Nanobody mutations against a DUF4242 domain protein

The target is a DUF4242 domain-containing protein from Actinomycetes, or possibly one domain of it. The site combines a helical stretch, bearing lysines, alanines and a proline, with neighbouring strands and loops.

Target sequence: MSLYLYELVPTEGRAEAAIKAFGDAVVAAGGELIESQVTTGGTRVFAIAEFDACRPAQLESASLDVAEIVGPNEVRLVGAELDQIKATRPEAGYLVEWDIPDTIDMETYLARKKANSPKYADVPEVSFLRTYVREDMDKCLCFYNAPDEAAVVRAREVVSTPIDRLHSLEG

Starting nanobody sequence: QLQLVESGGGLVQAGGSLRLSCTASGSASNMGWFRQGPGKEREFVAVIYFDDGSTYYVDSVKGRFTISRDNAKNTLYLQMNSLKSEDTAVYYCAASRNEFNFINAYWGKGTRVTVSS

This is the structural model for those sequences.
Amino acid sequence: MSLYLYELVPTEGRAEAAIKAFGDAVVAAGGELIESQVTTGGTRVFAIAEFDACRPAQLESASLDVAEIVGPNEVRLVGAELDQIKATRPEAGYLVEWDIPDTIDMETYLARKKANSPKYADVPEVSFLRTYVREDMDKCLCFYNAPDEAAVVRAREVVSTPIDRLHSLEG
Amino acid sequence: QLQLVESGGGLVQAGGSLRLSCTASGSASNMGWFRQGPGKEREFVAVIYFDDGSTYYVDSVKGRFTISRDNAKNTLYLQMNSLKSEDTAVYYCAASRNEFNFINAYWGKGTRVTVSS
């Protein structure tokens, strides 16, 4: 079993419909929808699905009635337990994407995360929840709860980790 | 519940040494030390990861402090050498069962270290 990231660009006003169509397609292909997170305004959906290794569903934008679909891209869950995510379906307030430099491999990435993650204790108003890092090292997705975007920016500074895109998420 | 009990704090002159201990009541994936100085926010000091034994430190203590563990006794140590007045703080032991995240970490009650000039 492996985890796969899909990103959807819904047609305006149709993010919920896109998520339902995506979830149905995942189940029909023998997978499990782990979570889906919608950016404020419904402009992008980040979805995680579980499939047997090397067997993720290939989905087309036309069949989901979305403007664009990116993925599947295999990801690794870091900082949380998959069974806990499945059991609690936790909400997140913010998502940060970091486009990982091609000079950083997975071993270096994880060592960096070990070095910096304890420093989140210095920013107690922000909760680092979990990361999905692409196995091809293209980027990572870090999820947070925080009182506002400024707090997320400050947390990223404390852990010395860049922000390429910062999204507020709809519950 | 995972309980943590610190010991070894005290009064020491600048340039001196202390060793802090923290005994855990159960298993963890990693343990670390944090400190809170007078009128300051709590800050990270050091962490050790149990899977590969890797250690990490805040820059201000590198070369002076050493974190270590005795797995058989479920005990974490912080050897503090060349102490400075700036090291005066309550030192807290923390433990987590997730190796890359201290969310919902367990915390000890702390042990006070006072460094006199």

All structures and effects on binding described here come from computation, not from experiment. Numbering runs sequentially along each chain, without an antibody scheme. Each candidate is made from, and compared with, the reference: the best binder so far, initially the starting nanobody.

1. What happens on changing asparagine 98 to arginine? The binder's Asn98 rests against target Gly79 and hydrogen-bonds to its backbone. Prediction: The mutation is expected to improve binding, and this candidate becomes the reference. Arg98 bonds instead to the backbone of target Leu129, probably because its longer side chain can reach the strand.

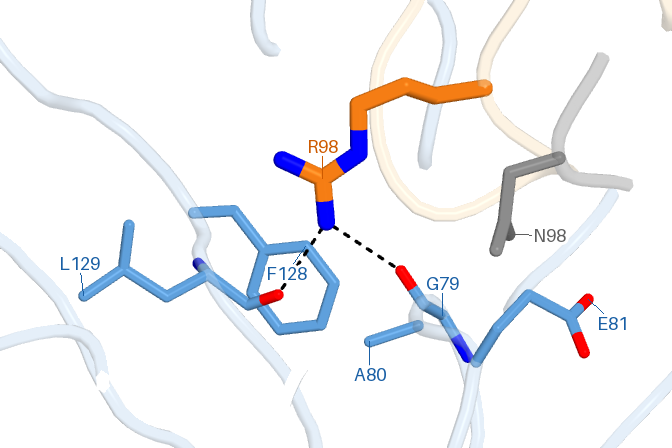
Asparagine 98 to arginine, with the old side chain gray, the new one orange, and target residues including Gly79, Phe128 and Leu129 blue. Dashes in these pictures mark polar contacts in a single prediction; the discussion ignores those that don't recur across predictions.

2. What about returning arginine 98 to asparagine while changing phenylalanine 102 to threonine? Arg98 bonds to the backbone of target Leu129, and Phe102 grazes target Ser117. Prediction: The pair is computed to be harmless but no gain, so the reference stays. Asn98 meets target Gly79 and Glu81, and Thr102 hydrogen-bonds to target Ser117, perhaps offsetting the lost arginine bond.

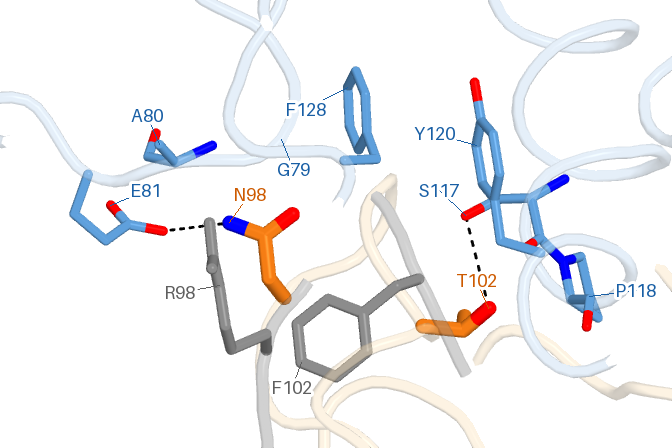
Arginine 98 to asparagine and phenylalanine 102 to threonine, with target Gly79, Glu81 and Ser117.

3. How does tyrosine 49 to tryptophan fare with arginine 98 to glycine? Tyr49 lies against target Lys114 and bonds to its backbone, while Arg98 bonds to target Leu129. Prediction: The complex is expected to be greatly destabilized, and the candidate is dropped. No reliable binding arrangement emerges. Crowding by tryptophan or loss of the arginine bond could be responsible.

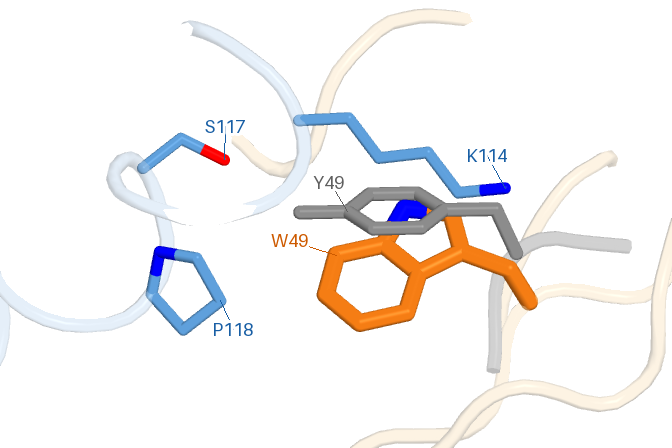
Tyrosine 49 to tryptophan, with target Lys114, Ser117 and Pro118.

4. What follows from asparagine 101 to serine plus phenylalanine 102 to tryptophan? Asn101 leans on target Phe128, and Phe102 only brushes target Ser117. Prediction: Together they are expected to stabilize the complex, and both enter the reference. Ser101 hydrogen-bonds to the backbone of target Phe128, and Trp102 covers target Pro118 and Ala121. A broad ring plausibly suits these small nonpolar residues, though either mutation could supply the gain.

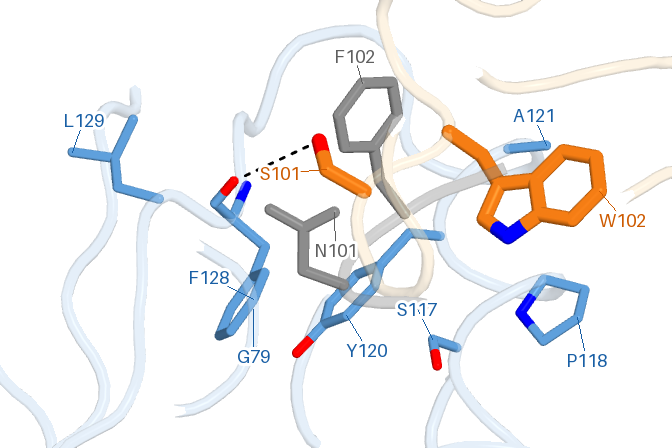
Asparagine 101 to serine and phenylalanine 102 to tryptophan, with target Pro118, Ala121 and Phe128.

5. What does tyrosine 49 to histidine do alone? Tyr49 both presses against target Lys114 and hydrogen-bonds to its backbone. Prediction: Modelled binding is severely impaired, and the reference keeps tyrosine. The binder cannot be placed with confidence, so there are no contacts to interpret. The shorter histidine may hold the target's lysine less dependably.

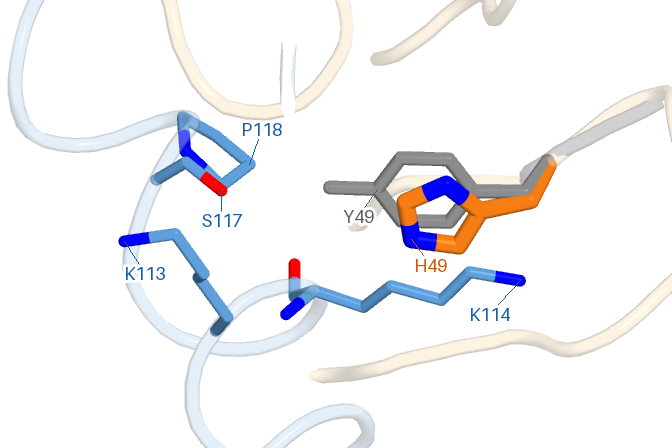
Tyrosine 49 to histidine, laid onto the reference pose, with target Lys113, Lys114 and Pro118.

6. And if tyrosine 49 to histidine comes with asparagine 30 to alanine? Tyr49 engages target Lys114, whereas Asn30 has no lasting target contact. Prediction: This combination is computed to be harmless, without displacing the reference. His49 reproduces the tyrosine's contacts, and the binder's Glu99 and Ser101 gain contacts with target Ser117 and Phe128, respectively. Ala30 stays off the target, so the contacts do not explain why histidine is tolerated here.

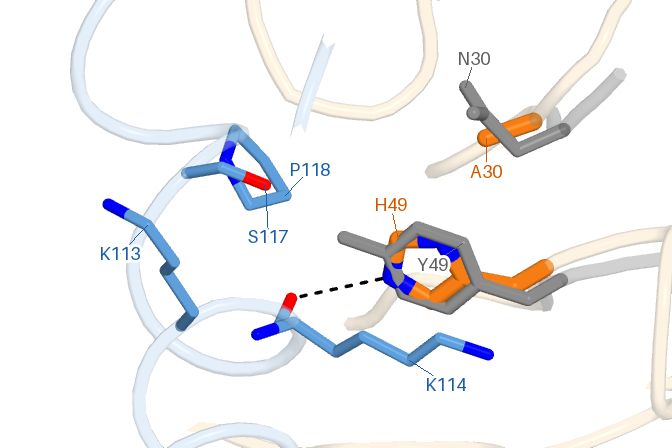
Tyrosine 49 to histidine and asparagine 30 to alanine, with target Lys114, Ser117 and Pro118.

7. What is the effect of asparagine 30 to alanine by itself? Asn30 has no steady partner on the target. Prediction: Binding is expected to be essentially unchanged, and the reference stands. Ala30 also lacks a partner, consistent with a position outside the interface.

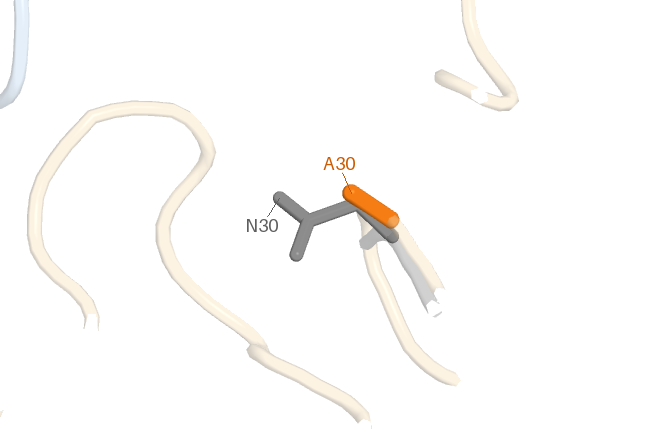
Asparagine 30 to alanine, with no target residue near enough to draw.

8. How about alanine 28 to serine with tyrosine 49 to histidine? Ala28 makes no persistent target contact, and Tyr49 sits against target Lys114. Prediction: The pair is computed to be very harmful and is set aside. No trustworthy pose results. Since histidine alone behaves similarly, it is the likelier cause.

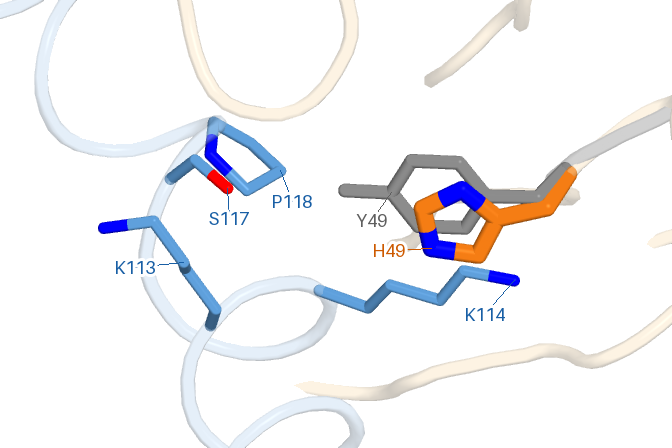
Tyrosine 49 to histidine, superimposed on the reference pose, with target Lys114, Ser117 and Pro118.

9. What comes of tyrosine 56 to glycine and serine 101 to arginine? Tyr56 lies over target Lys114 and Ala115, and Ser101 bonds to the backbone of target Phe128. Prediction: A large destabilization of the complex is expected, so neither is kept. The binder's placement becomes uncertain. Glycine removes a ring from the helix surface and arginine may crowd the strand, but their effects cannot be separated.

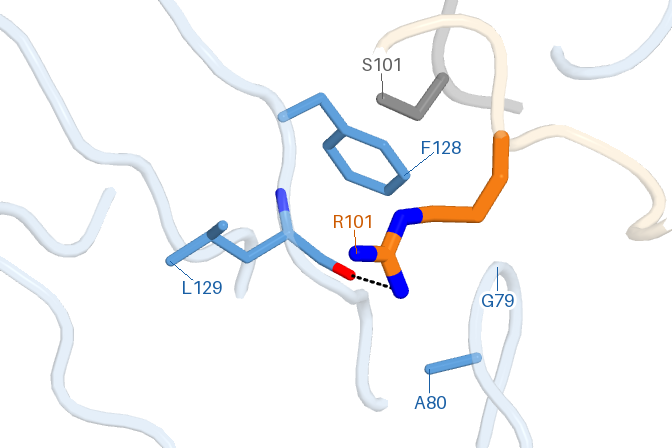
Serine 101 to arginine, with target Gly79, Phe128 and Leu129.

10. What if phenylalanine 100 to histidine accompanies tryptophan 102 to isoleucine? Phe100 nestles among target Val78, Gly79, Lys113, Lys114, Ser117 and Phe128, while Trp102 covers target Pro118 and Ala121. Prediction: These mutations are expected to impair binding greatly and are discarded. The pose shifts, with His100 retaining only target Val78 and Lys114, and Ile102 meeting target Ser117 and Pro118. The binder's Phe34, Arg42 and Phe44 also lose contacts. The smaller side chains probably fill this largely nonpolar surface less well.

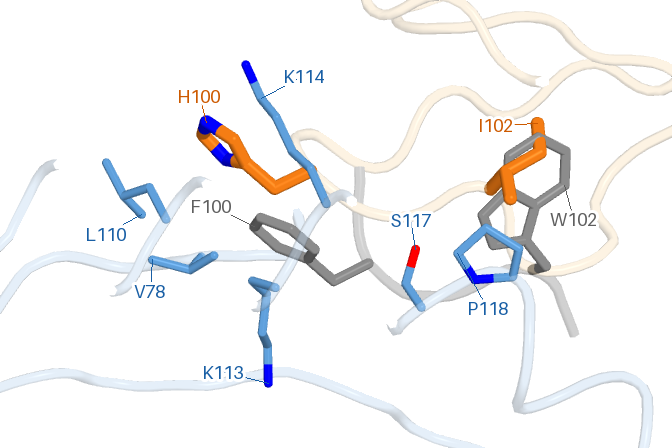
Phenylalanine 100 to histidine and tryptophan 102 to isoleucine, with the old binder laid onto the new pose beside target Val78, Lys114 and Pro118.

11. How does aspartate 52 to tryptophan combine with phenylalanine 100 to histidine? Asp52 forms a salt bridge with target Lys114, and Phe100 sits between the target's helix and strands. Prediction: The modelled complex is strongly destabilized, leaving the reference in place. No dependable pose is found. Losing a charge partner for the lysine and losing nonpolar packing may both contribute.

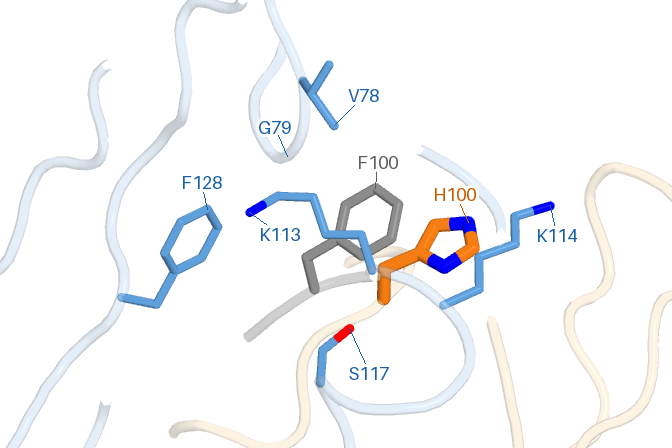
Phenylalanine 100 to histidine, laid onto the reference pose, with target Val78, Lys114 and Phe128.

12. What does reverting arginine 98 to asparagine do on its own? Arg98 hydrogen-bonds to the backbone of target Leu129. Prediction: The reversion is expected to be harmful, so arginine stays. Asn98 merely skims target Gly79, supporting the idea that this position needs length to reach the strand.

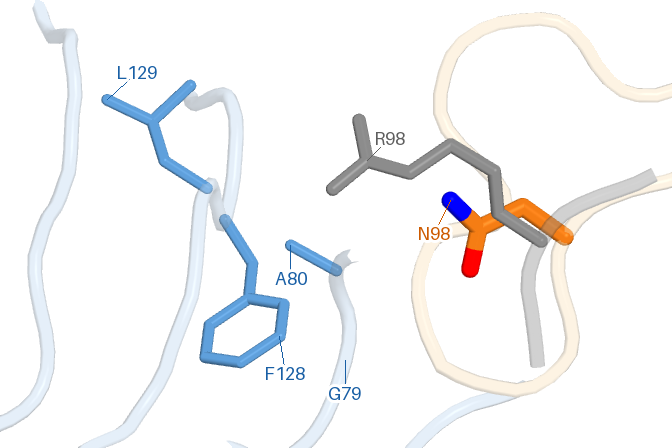
Arginine 98 to asparagine, with target Gly79, Phe128 and Leu129.

13. What about tyrosine 56 to isoleucine with glutamate 99 to aspartate? Tyr56 covers target Lys114 and Ala115, while Glu99 lightly touches target Lys114 and Ser117. Prediction: Computed binding is impaired, and the reference holds. Ile56 keeps the tyrosine's partners, Asp99 only grazes target Gly79, and binder Arg42 loses its bond to the backbone of target Ala121. Isoleucine may cover the helix less fully, or the shorter acid may fall short of the lysine.

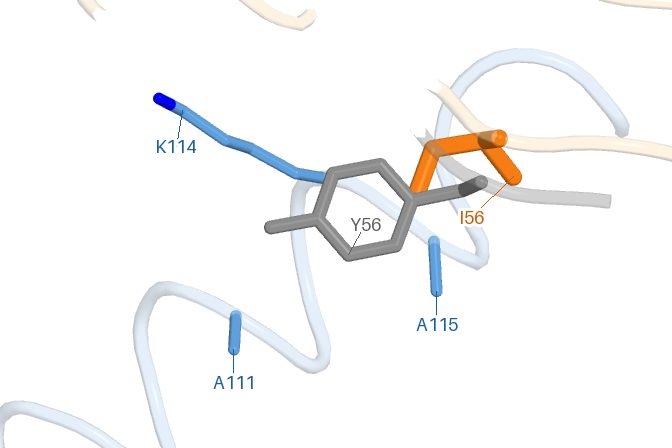
Tyrosine 56 to isoleucine, with target Ala111, Lys114 and Ala115.

14. What results from tyrosine 56 to threonine plus isoleucine 103 to phenylalanine? Tyr56 rests on target Lys114 and Ala115, and Ile103 on target Ser127. Prediction: The pair is expected to destabilize the complex and is not carried forward. Thr56 keeps only target Ala115. Phe103 adds target Phe128, but the binder's Phe34, Arg42 and Trp107 lose contacts at target Pro118 or Ala121. Less bulk at 56, or more at 103, may unsettle the fit along the helix.

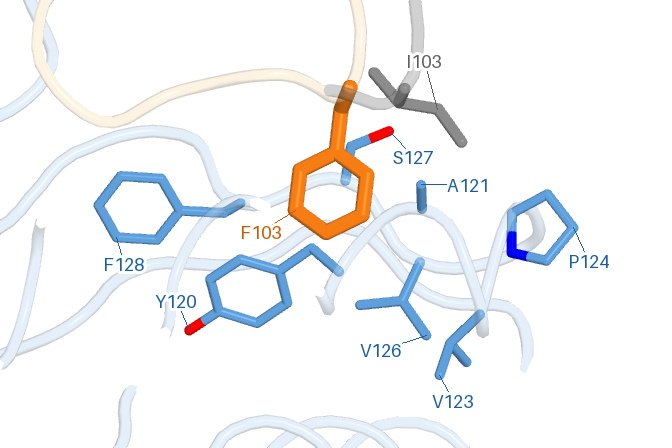
Isoleucine 103 to phenylalanine, with target Ala121, Ser127 and Phe128.

15. How does asparagine 30 to alanine fare with isoleucine 103 to glycine? Asn30 has no regular target contact, and Ile103 leans on target Ser127. Prediction: Binding is expected to improve greatly, and both mutations join the reference. Gly103 just brushes target Tyr120, Ala121, Pro124 and Val126. Binder Arg98 gains a bond to the backbone of target Phe128, and binder Trp102 reaches target Tyr120. Because Ala30 alone is neutral, glycine probably drives the gain, perhaps by letting the binder's loop settle closer.

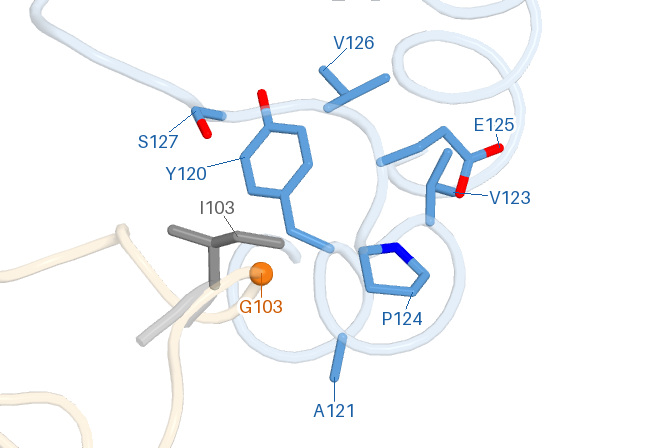
Isoleucine 103 to glycine, with target Tyr120, Pro124, Val126 and Ser127.

16. What happens on changing tyrosine 49 to arginine? Tyr49 still lies against target Lys114 and bonds to its backbone. Prediction: The mutation is computed to be highly harmful and is rejected. The binder finds no convincing placement. Arginine removes the ring and would put a positive charge beside the lysine, where repulsion is plausible.

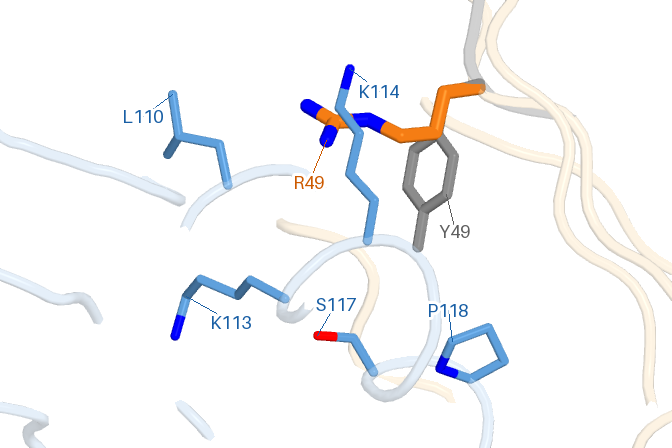
Tyrosine 49 to arginine, laid onto the reference pose, with target Lys113, Lys114 and Pro118.

17. What follows from serine 54 to glutamine with tryptophan 102 to tyrosine? Ser54 grazes target Lys114, and Trp102 spans target Ser117, Pro118, Tyr120 and Ala121. Prediction: Severely impaired binding is expected, and the reference is unchanged. The pose shifts, Gln54 has no steady contact, and Tyr102 keeps only target Ala121. Binder Glu99 gains contacts, including a salt bridge to target Lys113, but binder Arg98 loses its strand bonds and binder Phe100 leaves target Val78. The smaller ring at 102 is a plausible cause, though it is not tested alone.

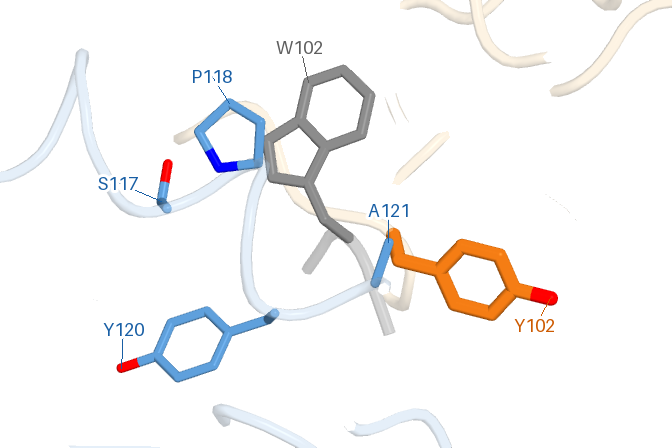
Tryptophan 102 to tyrosine, with target Ser117, Pro118, Tyr120 and Ala121.

The best design overall is candidate 15, which differs from the start by carrying Ala30, Arg98, Ser101, Trp102 and Gly103. It is predicted to bind far better, with a confidently modelled interface.

Final sequence: QLQLVESGGGLVQAGGSLRLSCTASGSASAMGWFRQGPGKEREFVAVIYFDDGSTYYVDSVKGRFTISRDNAKNTLYLQMNSLKSEDTAVYYCAASRREFSWGNAYWGKGTRVTVSS

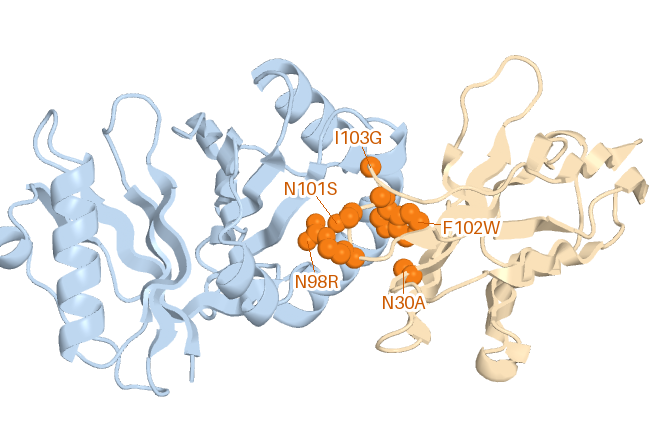
The whole final complex, with the target pale blue, the binder pale orange and the side chains that differ from the start as orange spheres.

Around target Lys114, the predictions favor acids and aromatic rings. The binder's Asp51, Asp52 and Glu99 pair with its charge, while Tyr49, Tyr56 and Phe100 pack around it, Phe100 also reaching target Val78 and Phe128. Over target Pro118 and Ala121, they favor broad nonpolar cover, supplied by the binder's Trp102 together with Phe34, Phe44, Val47 and Trp107.

Near the strand, they favor a long hydrogen-bond donor at binder position 98, where arginine reaches the backbone of target Phe128 and Leu129, and glycine at binder position 103. They disfavor replacing binder Tyr49, although histidine is tolerated in one combination. Candidates that shrink the binder's Tyr56, Phe100 or Trp102, or replace its Asp52, also fare worse, but each carries a second mutation, so those cautions are less certain.